# Side-chain changes in a minibinder against Vibrio shikimate kinase

Target, shikimate kinase from Vibrio: MDTKKFDGIVLMGPFGAGKSYLGRFLHHEKIGTYSELEPVLYEKFSDGDDLDTEKASAFIRQYYFNSLSSSEINMPIFESTGLVQRPLLLEVMKQYELALVKVVVSKEVSLERVAKRNAGSHTVIEPSQVSEFYDNWMQNVANRYKFSVEVDGSDVHSAAELIKLCIQNK

Starting binder: GPSPAERRRRAAIATVAFKIRLAEHALEENIAFMRRNLANPGGPDYDEAADRAWVRGLREDLQILRSIEASIRAQ

The two are predicted to dock like this:
């Protein structure tokens, strides 16, 4: 019987790093099971301008623990900036082994991706705002977790191979 | 009814407002978490530098999100 090295994967990284795209790619490649949580929270707990934050917070906690304890889910994949969910992640890591994946792109790539997004959108995030999100994450999050692997968010094939090697059973 | 552009603007405001409310709740939770940890320096979760960094990071994220919301509303 193989000894499981990790119970789940957490994709962390700054704004524009490509965490959701990588999560979907890993799911498609059957490396893990990824579900986009934010749209579900929006649909379930948002009512116009109002959000039931207590129910949303409870749902996120239940989602983590249910996914990690489920016999039906092999290698759940979570997405987090590491800021919003810090106390929860600490609690989860006391009970489960998580592969924390640092998903990084250069600031230049992040700015370029947002610029392309803005060209097709009425919602404009200014380059200075993108830079502020990026710098905030690098300053306050990047060095506060012990990451299992760092991957390039602009190359999902290479990233997936590194993640596979990282989570490989002993 | 509202134009396609106005529908997209309203959706963008709703999305940003949703993110702001999540971050505000997280900030309250992290402040409470930090206060409990600072009151218990021998506890297993004690890490003042980390707790202060997360609270600072959430405040900075909120400031940015609020500036984005203001920009959308000014359109």
């Amino acid at each position: 019987m193989d000894t499981k090295k990790f119970d789940g994967i957490v994709l962390m990284g700054p704004f524009g790093a490509g965490k959701s795209y990588l999560g979907r790619f890993l799911h498609h490649e059957k490396i893990g099971t990824y579900s986009e949580l934010e749209p579900v929270l929006y649909e379930k707990f948002s009512d116009g301008d109002d959000l039931d934050t207590e129910k949303a917070s409870a749902f996120i906690r239940q989602y983590y623990f249910n996914s990690l304890s489920s016999s039906e889910i092999n290698m759940p994949i979570f997405e987090s900036t590491g800021l919003v969910q810090r106390p929860l992640l600490l609690e989860v890591m006391k009970q489960y082994e998580l592969a924390l994946v640092k998903v990084v792109v250069s600031k230049e790539v992040s700015l370029e991706r947002v610029a392309k997004r803005n060209a097709g959108s009425h919602t404009v995030i200014e380059p200075s705002q993108v830079s502020e999100f990026y710098d905030n994450w690098m300053q306050n999050v990047a060095n506060r977790y012990k990451f299992s692997v760092e991957v390039d968010g602009s190359d999902v094939h290479s990233a997936a191979e590194l993640i596979k090697l990282c989570i490989q059973n002993k | 009814g509202p134009s396609p552009a106005e529908r997209r603007r309203r959706a963008a405001i709703a999305t940003v407002a949703f993110k702001i409310r999540l971050a505000e709740h997280a900030l309250e939770e992290n402040i409470a978490f930090m206060r409990r940890n600072l009151a218990n320096p021998g506890g297993p979760d004690y890490d003042e530098a980390a707790d202060r960094a997360w609270v600072r990071g959430l405040r900075e994220d909120l400031q940015i999100l609020r500036s984005i919301e203001a920009s959308i509303r000014a359109q």

All structures and effects on binding described here were predicted by computation rather than measured in a laboratory.

## N30Y+A53K+W54T+E60S

Per the model, N30Y+A53K+W54T+E60S probably left affinity about where it was, so the starting binder remained the running best. On binder helix 2, W54 had rested against target L83, R86 and R144, whereas threonine only hydrogen-bonded to R144. On helix 1, Y30 added contact with target R86. Gains and losses may have cancelled.

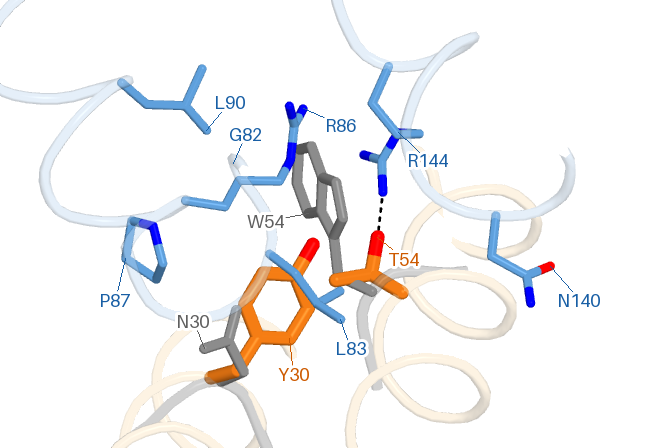
W54T and N30Y near target L83, R86, P87 and R144, with old side chains gray, new ones orange and target residues blue. In every panel, a dashed line is a polar contact in that particular model; only those that persist from model to model count as bonds in the text.

## K19S+E29H+D45M+R56M

The binder bearing K19S+E29H+D45M+R56M was predicted to engage the target far less tightly than the running best, and could not be placed reliably. Binder K19 and D45 had formed salt bridges with target E38 and K94, while E29 and R56 had hydrogen-bonded to target S57 and N140. Replacing these polar partners together may have been too costly.

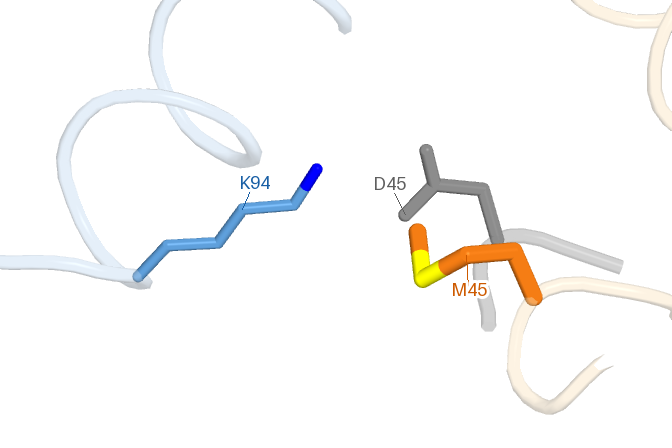
D45M beside target K94.

## I68R

I68R made the binder bind no differently in the prediction. The helix 2 isoleucine had lain against target I125, Q129 and F133. Arginine left F133 but reached the target's V124 backbone and formed a salt bridge with its E126, which plausibly compensated.

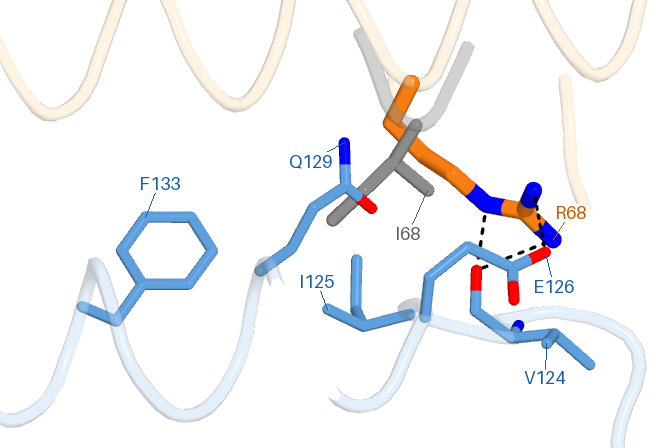
I68R among target V124, I125, E126, Q129 and F133.

## E29H

The E29H variant had computed binding on par with the running best's. Histidine gave up the hydrogen bond from helix 1 to target S57 and found no lasting replacement. That bond appeared dispensable, and E29H alone did not reproduce the loss seen with K19S+E29H+D45M+R56M.

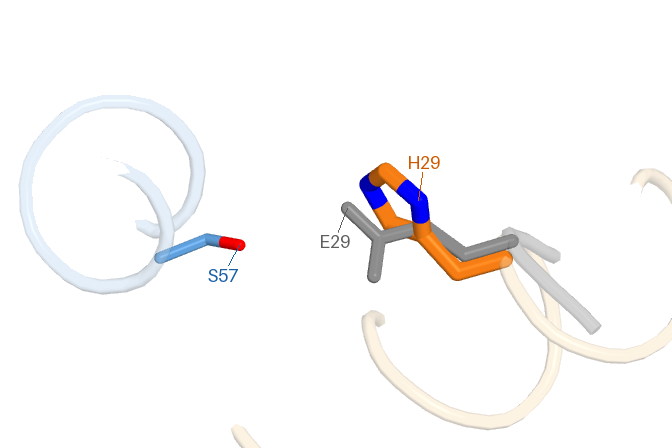
E29H beside target S57.

## I64K

For I64K, binding was expected to be far weaker than the running best's. On helix 2, isoleucine had fitted against target Q129, E132 and F133. Lysine lost Q129 and hydrogen-bonded to the E132 backbone. That bond probably could not repay the replacement of a branched hydrophobic side chain with a flexible, charged one beside an aromatic ring.

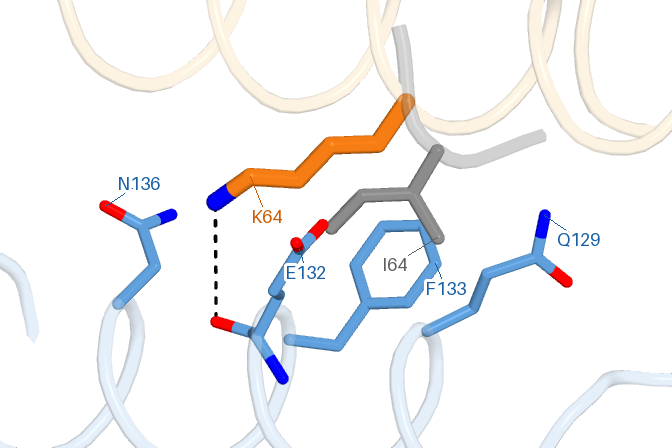
I64K among target Q129, E132, F133 and N136.

## A53E

A53E likely made a looser binder than the running best, according to the model. The helix 2 alanine had only grazed target N140 and R144, while glutamate formed a salt bridge with R144. Binder Q75 lost its hydrogen bond to target H122, but I68R had tolerated that loss. The contacts did not explain this result.

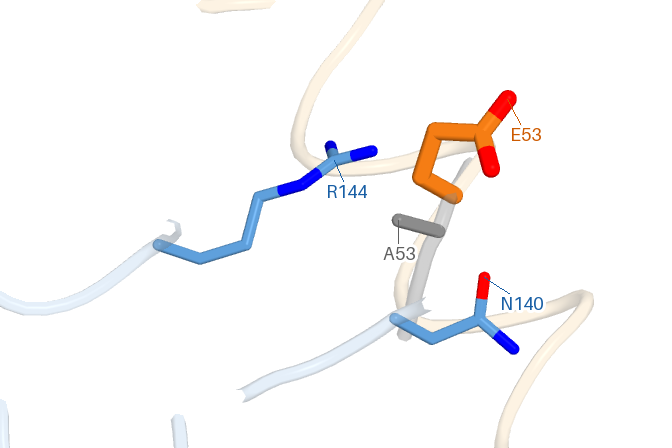
A53E near target N140 and R144.

## R21G+N30E+R56H+D61P

Per the model, R21G+N30E+R56H+D61P probably lowered affinity sharply, and no dependable binding arrangement emerged. The original residues had contacted target L51, P87, N140, F133 and N136. Glycine makes helices less stable, and proline interrupts their backbone hydrogen bonds, so both binder helices may have suffered. No single change could be blamed.

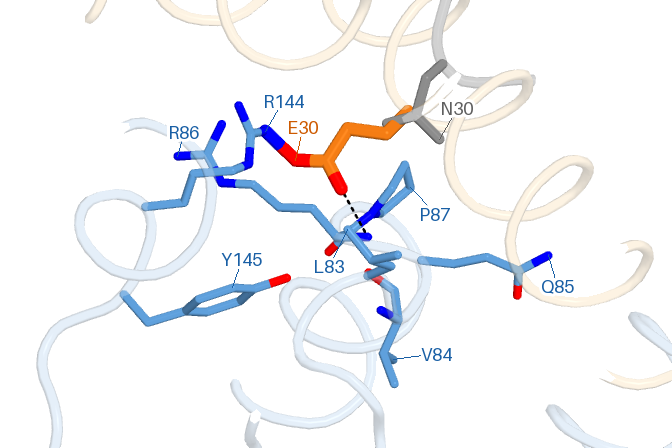
N30E near target L83, V84, R86 and P87.

## A5T

The binder bearing A5T was modelled as engaging the target about as tightly as the running best. Near the start of helix 1, alanine and threonine both leaned on target H122, and the added hydroxyl made no new hydrogen bond to the target.

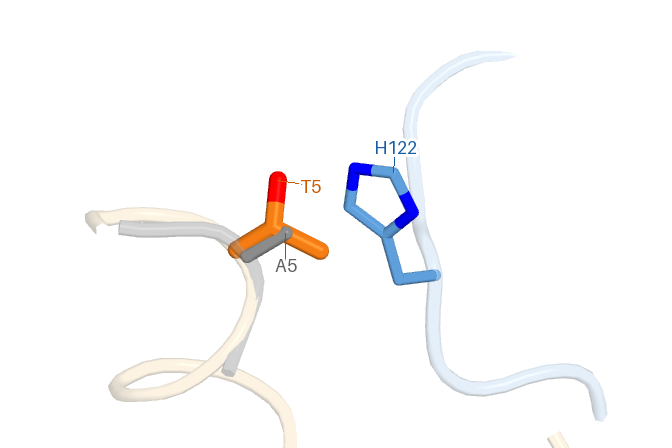
A5T beside target H122.

## I68T

I68T made no appreciable difference to predicted binding. Threonine exchanged isoleucine's packing against target I125, Q129 and F133 for a hydrogen bond to Q129. As with arginine here, a polar contact may have offset lost hydrophobic contact.

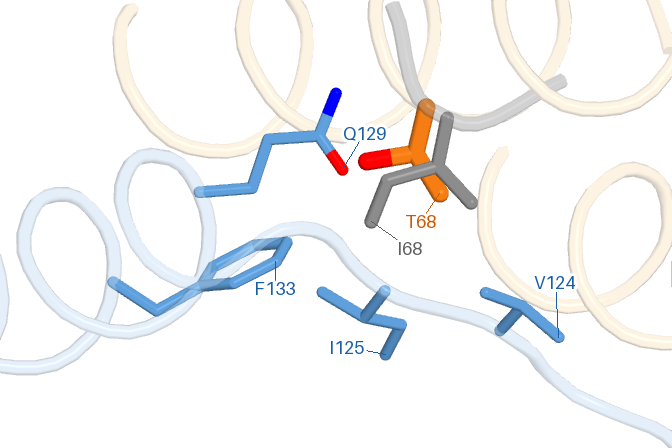
I68T among target V124, I125, Q129 and F133.

## R8D

For R8D, computed binding was level with the running best's. Despite the reversed charge, this helix 1 position still touched and hydrogen-bonded to target H122, suggesting that it did not need a positive charge.

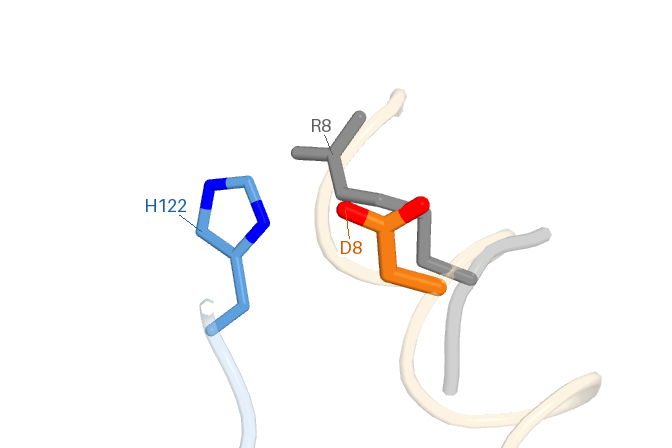
R8D beside target H122.

## I68V

The I68V variant was expected to bind more strongly than the running best, and replaced it. Valine kept the contacts with target I125, Q129 and F133, while binder S71 and the S67 backbone gained hydrogen bonds to Q129. A smaller side chain that stayed nonpolar, unlike threonine, may have let helix 2 settle closer without sacrificing packing.

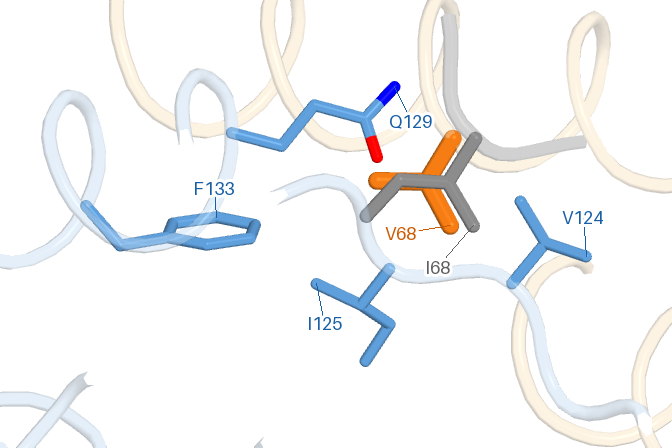
I68V among target V124, I125, Q129 and F133.

## T15Y

T15Y likely made a tighter binder in the model, and joined I68V in the running best. On helix 1, threonine had scarcely reached target Y42. Tyrosine lay against both Y42 and target E38 and hydrogen-bonded to the latter, while binder K19 added packing against E38. The longer aromatic side chain probably filled space that threonine had left open.

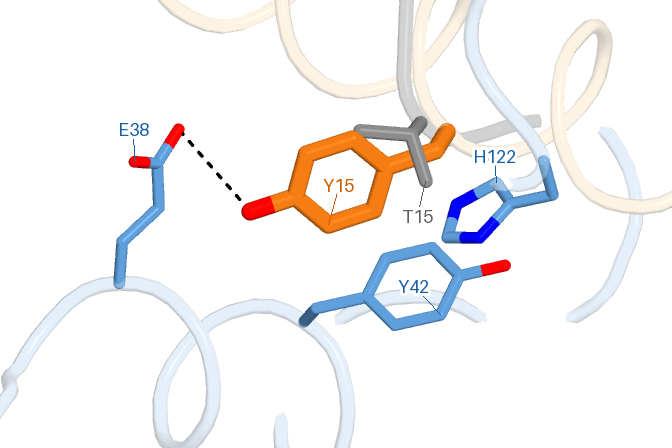
T15Y near target E38, Y42 and H122.

## A11I+F18Y+D61T+I64M

Per the model, A11I+F18Y+D61T+I64M probably reduced affinity greatly. Binder F18 had nestled among target E38, L41, Y42 and L51, but tyrosine retained only L51. Binder I11 now touched Y42, while Y15 lost that contact and its hydrogen bond to E38. On helix 2, T61 lost the hydrogen bond to target N136, and M64 lost target Q129 and E132 while gaining I125. With both helices affected, the cause could not be isolated.

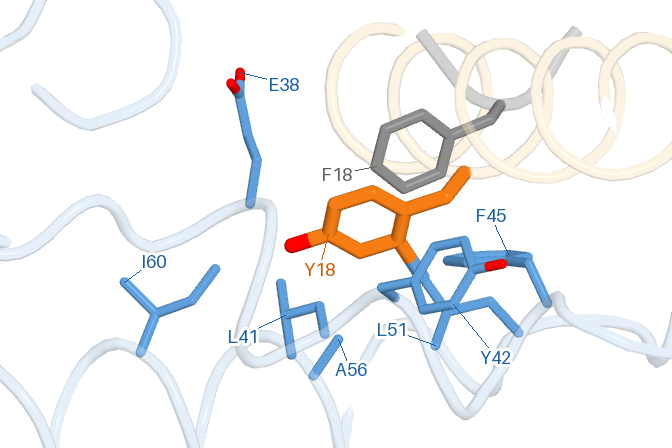
F18Y among target E38, L41, Y42 and L51.

## R8A+F18G+H25Q+A26I

The binder bearing R8A+F18G+H25Q+A26I was predicted to hold the target much less tightly than the running best, and its placement was uncertain. All these changes lay in helix 1. Glycine removed the ring that had met target L41, Y42 and L51, a plausible cost. Disturbing binder H25 at target T53 and S57, or crowding target V84 with I26, could also have contributed.

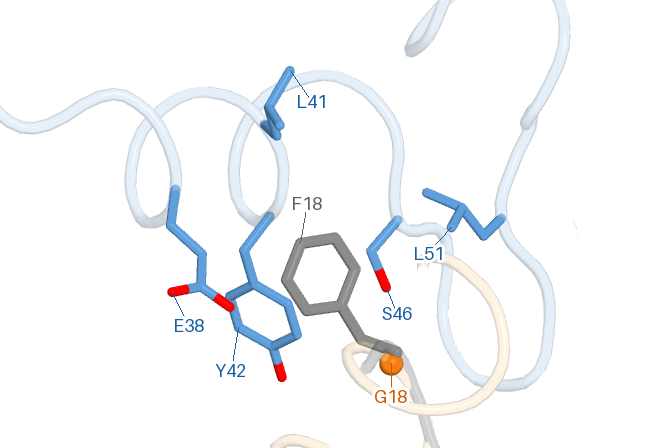
F18G, with the variant overlaid on the earlier design's pose, near target E38, L41, Y42 and L51.

## R21L+H25Y+D51E+L65V

R21L+H25Y+D51E+L65V made the binder bind far worse in the prediction, which gave no trustworthy complex. On helix 1, R21 had touched target L51, and H25 had met target T53 and S57. On helix 2, D51 had paired with target R86, and L65 had rested on target F133. Altered side-chain shapes may have spoiled these fits, but their separate effects remained unknown.

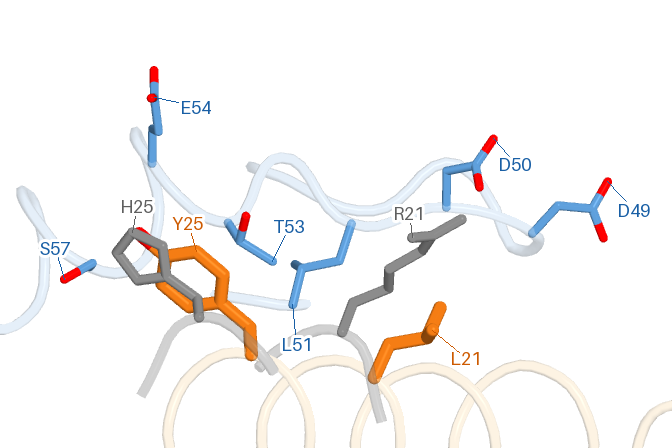
H25Y and R21L near target D49, L51, T53 and S57.

## R8T+A53S+W54Q+Q63R

The R8T+A53S+W54Q+Q63R variant had stronger computed binding than the running best, and all its changes were carried forward. Binder T8 settled against target H122, and S53 hydrogen-bonded to target N140. Binder Q54 gave up tryptophan's contacts with target G82 and Y145, kept L83, R86 and R144, and added a hydrogen bond to R144. Binder R63 formed a salt bridge with target E132, where glutamine had lacked a stable partner. Better polar pairing along helix 2 may have helped, though the credit belonged to the group.

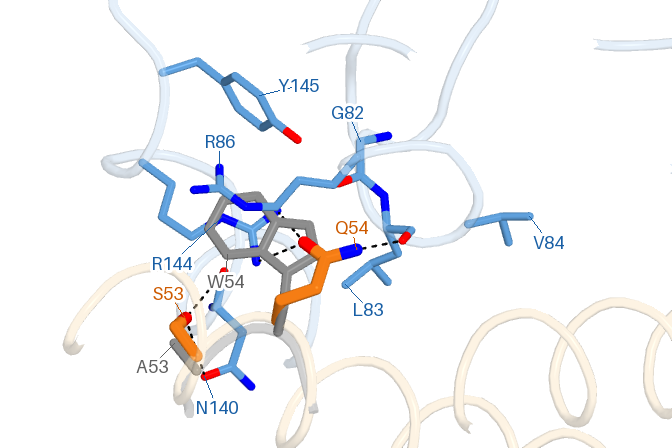
W54Q and A53S near target L83, R86, N140 and R144.

## D61E

For D61E, binding was expected to match the running best's. The longer acid on helix 2 lost the hydrogen bond to target N136, kept contact with F133 and reached L83, apparently an even exchange.

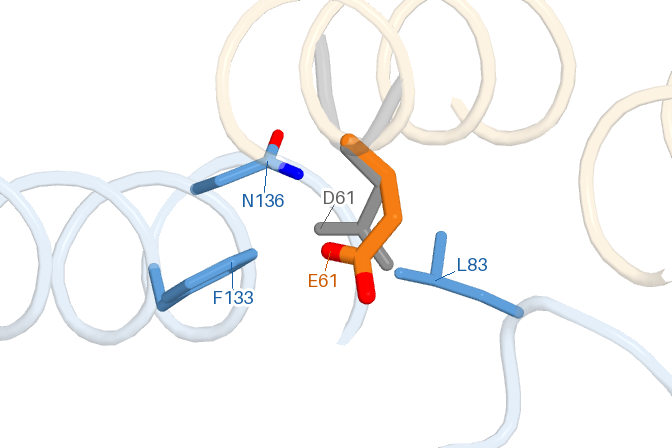
D61E among target L83, F133 and N136.

## D61S

D61S likely left the binder neither tighter nor looser than the running best in the model. Serine only brushed target L83, F133 and N136, so aspartate's packing and hydrogen bond seemed to have contributed little overall.

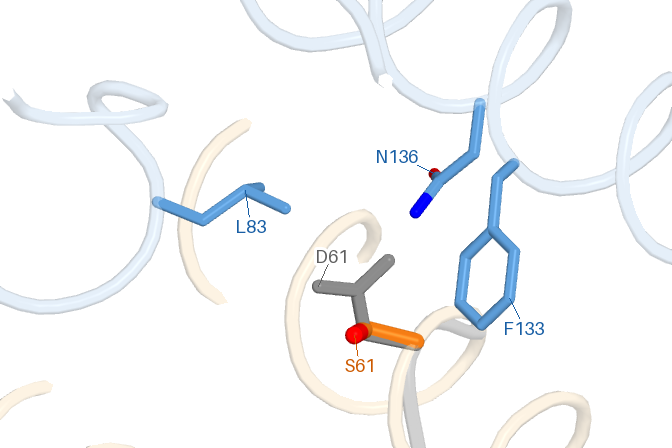
D61S among target L83, F133 and N136.

## The overall best and what the predictions favored

The overall best carried R8T+T15Y+A53S+W54Q+Q63R+I68V. It was predicted to bind far better than the starting binder, with a confidently modelled interface.

Its sequence: GPSPAERTRRAAIAYVAFKIRLAEHALEENIAFMRRNLANPGGPDYDEAADRSQVRGLREDLRILRSVEASIRAQ

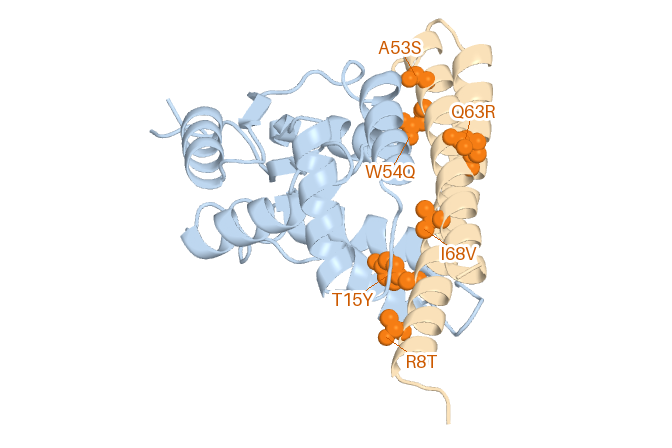
The whole final complex, with the target pale blue, the binder pale orange and side chains that differ from the start as orange spheres.

The predictions favored aromatic side chains on binder helix 1: tyrosine at 15 against target E38 and Y42, and probably phenylalanine at 18 against L41, Y42 and L51, although F18 was never changed alone. On helix 2, they favored branched hydrophobic side chains beside target F133, with isoleucine at 64 and the smaller valine at 68.

Around these patches, they favored polar partners. Binder S53, Q54 and R63, introduced together with T8, met target N140, R144 and E132. Binder K19, D45 and D51 retained salt bridges to target E38, K94 and R86, though their individual worth was untested. Binder positions 5, 8, 29 and 61 tolerated the single changes tried.

The predictions argued against lysine at binder position 64 and glutamate at 53, even though each made a new polar contact. Less directly, the grouped changes argued against putting glycine or proline within the helices and against removing several polar partners at once.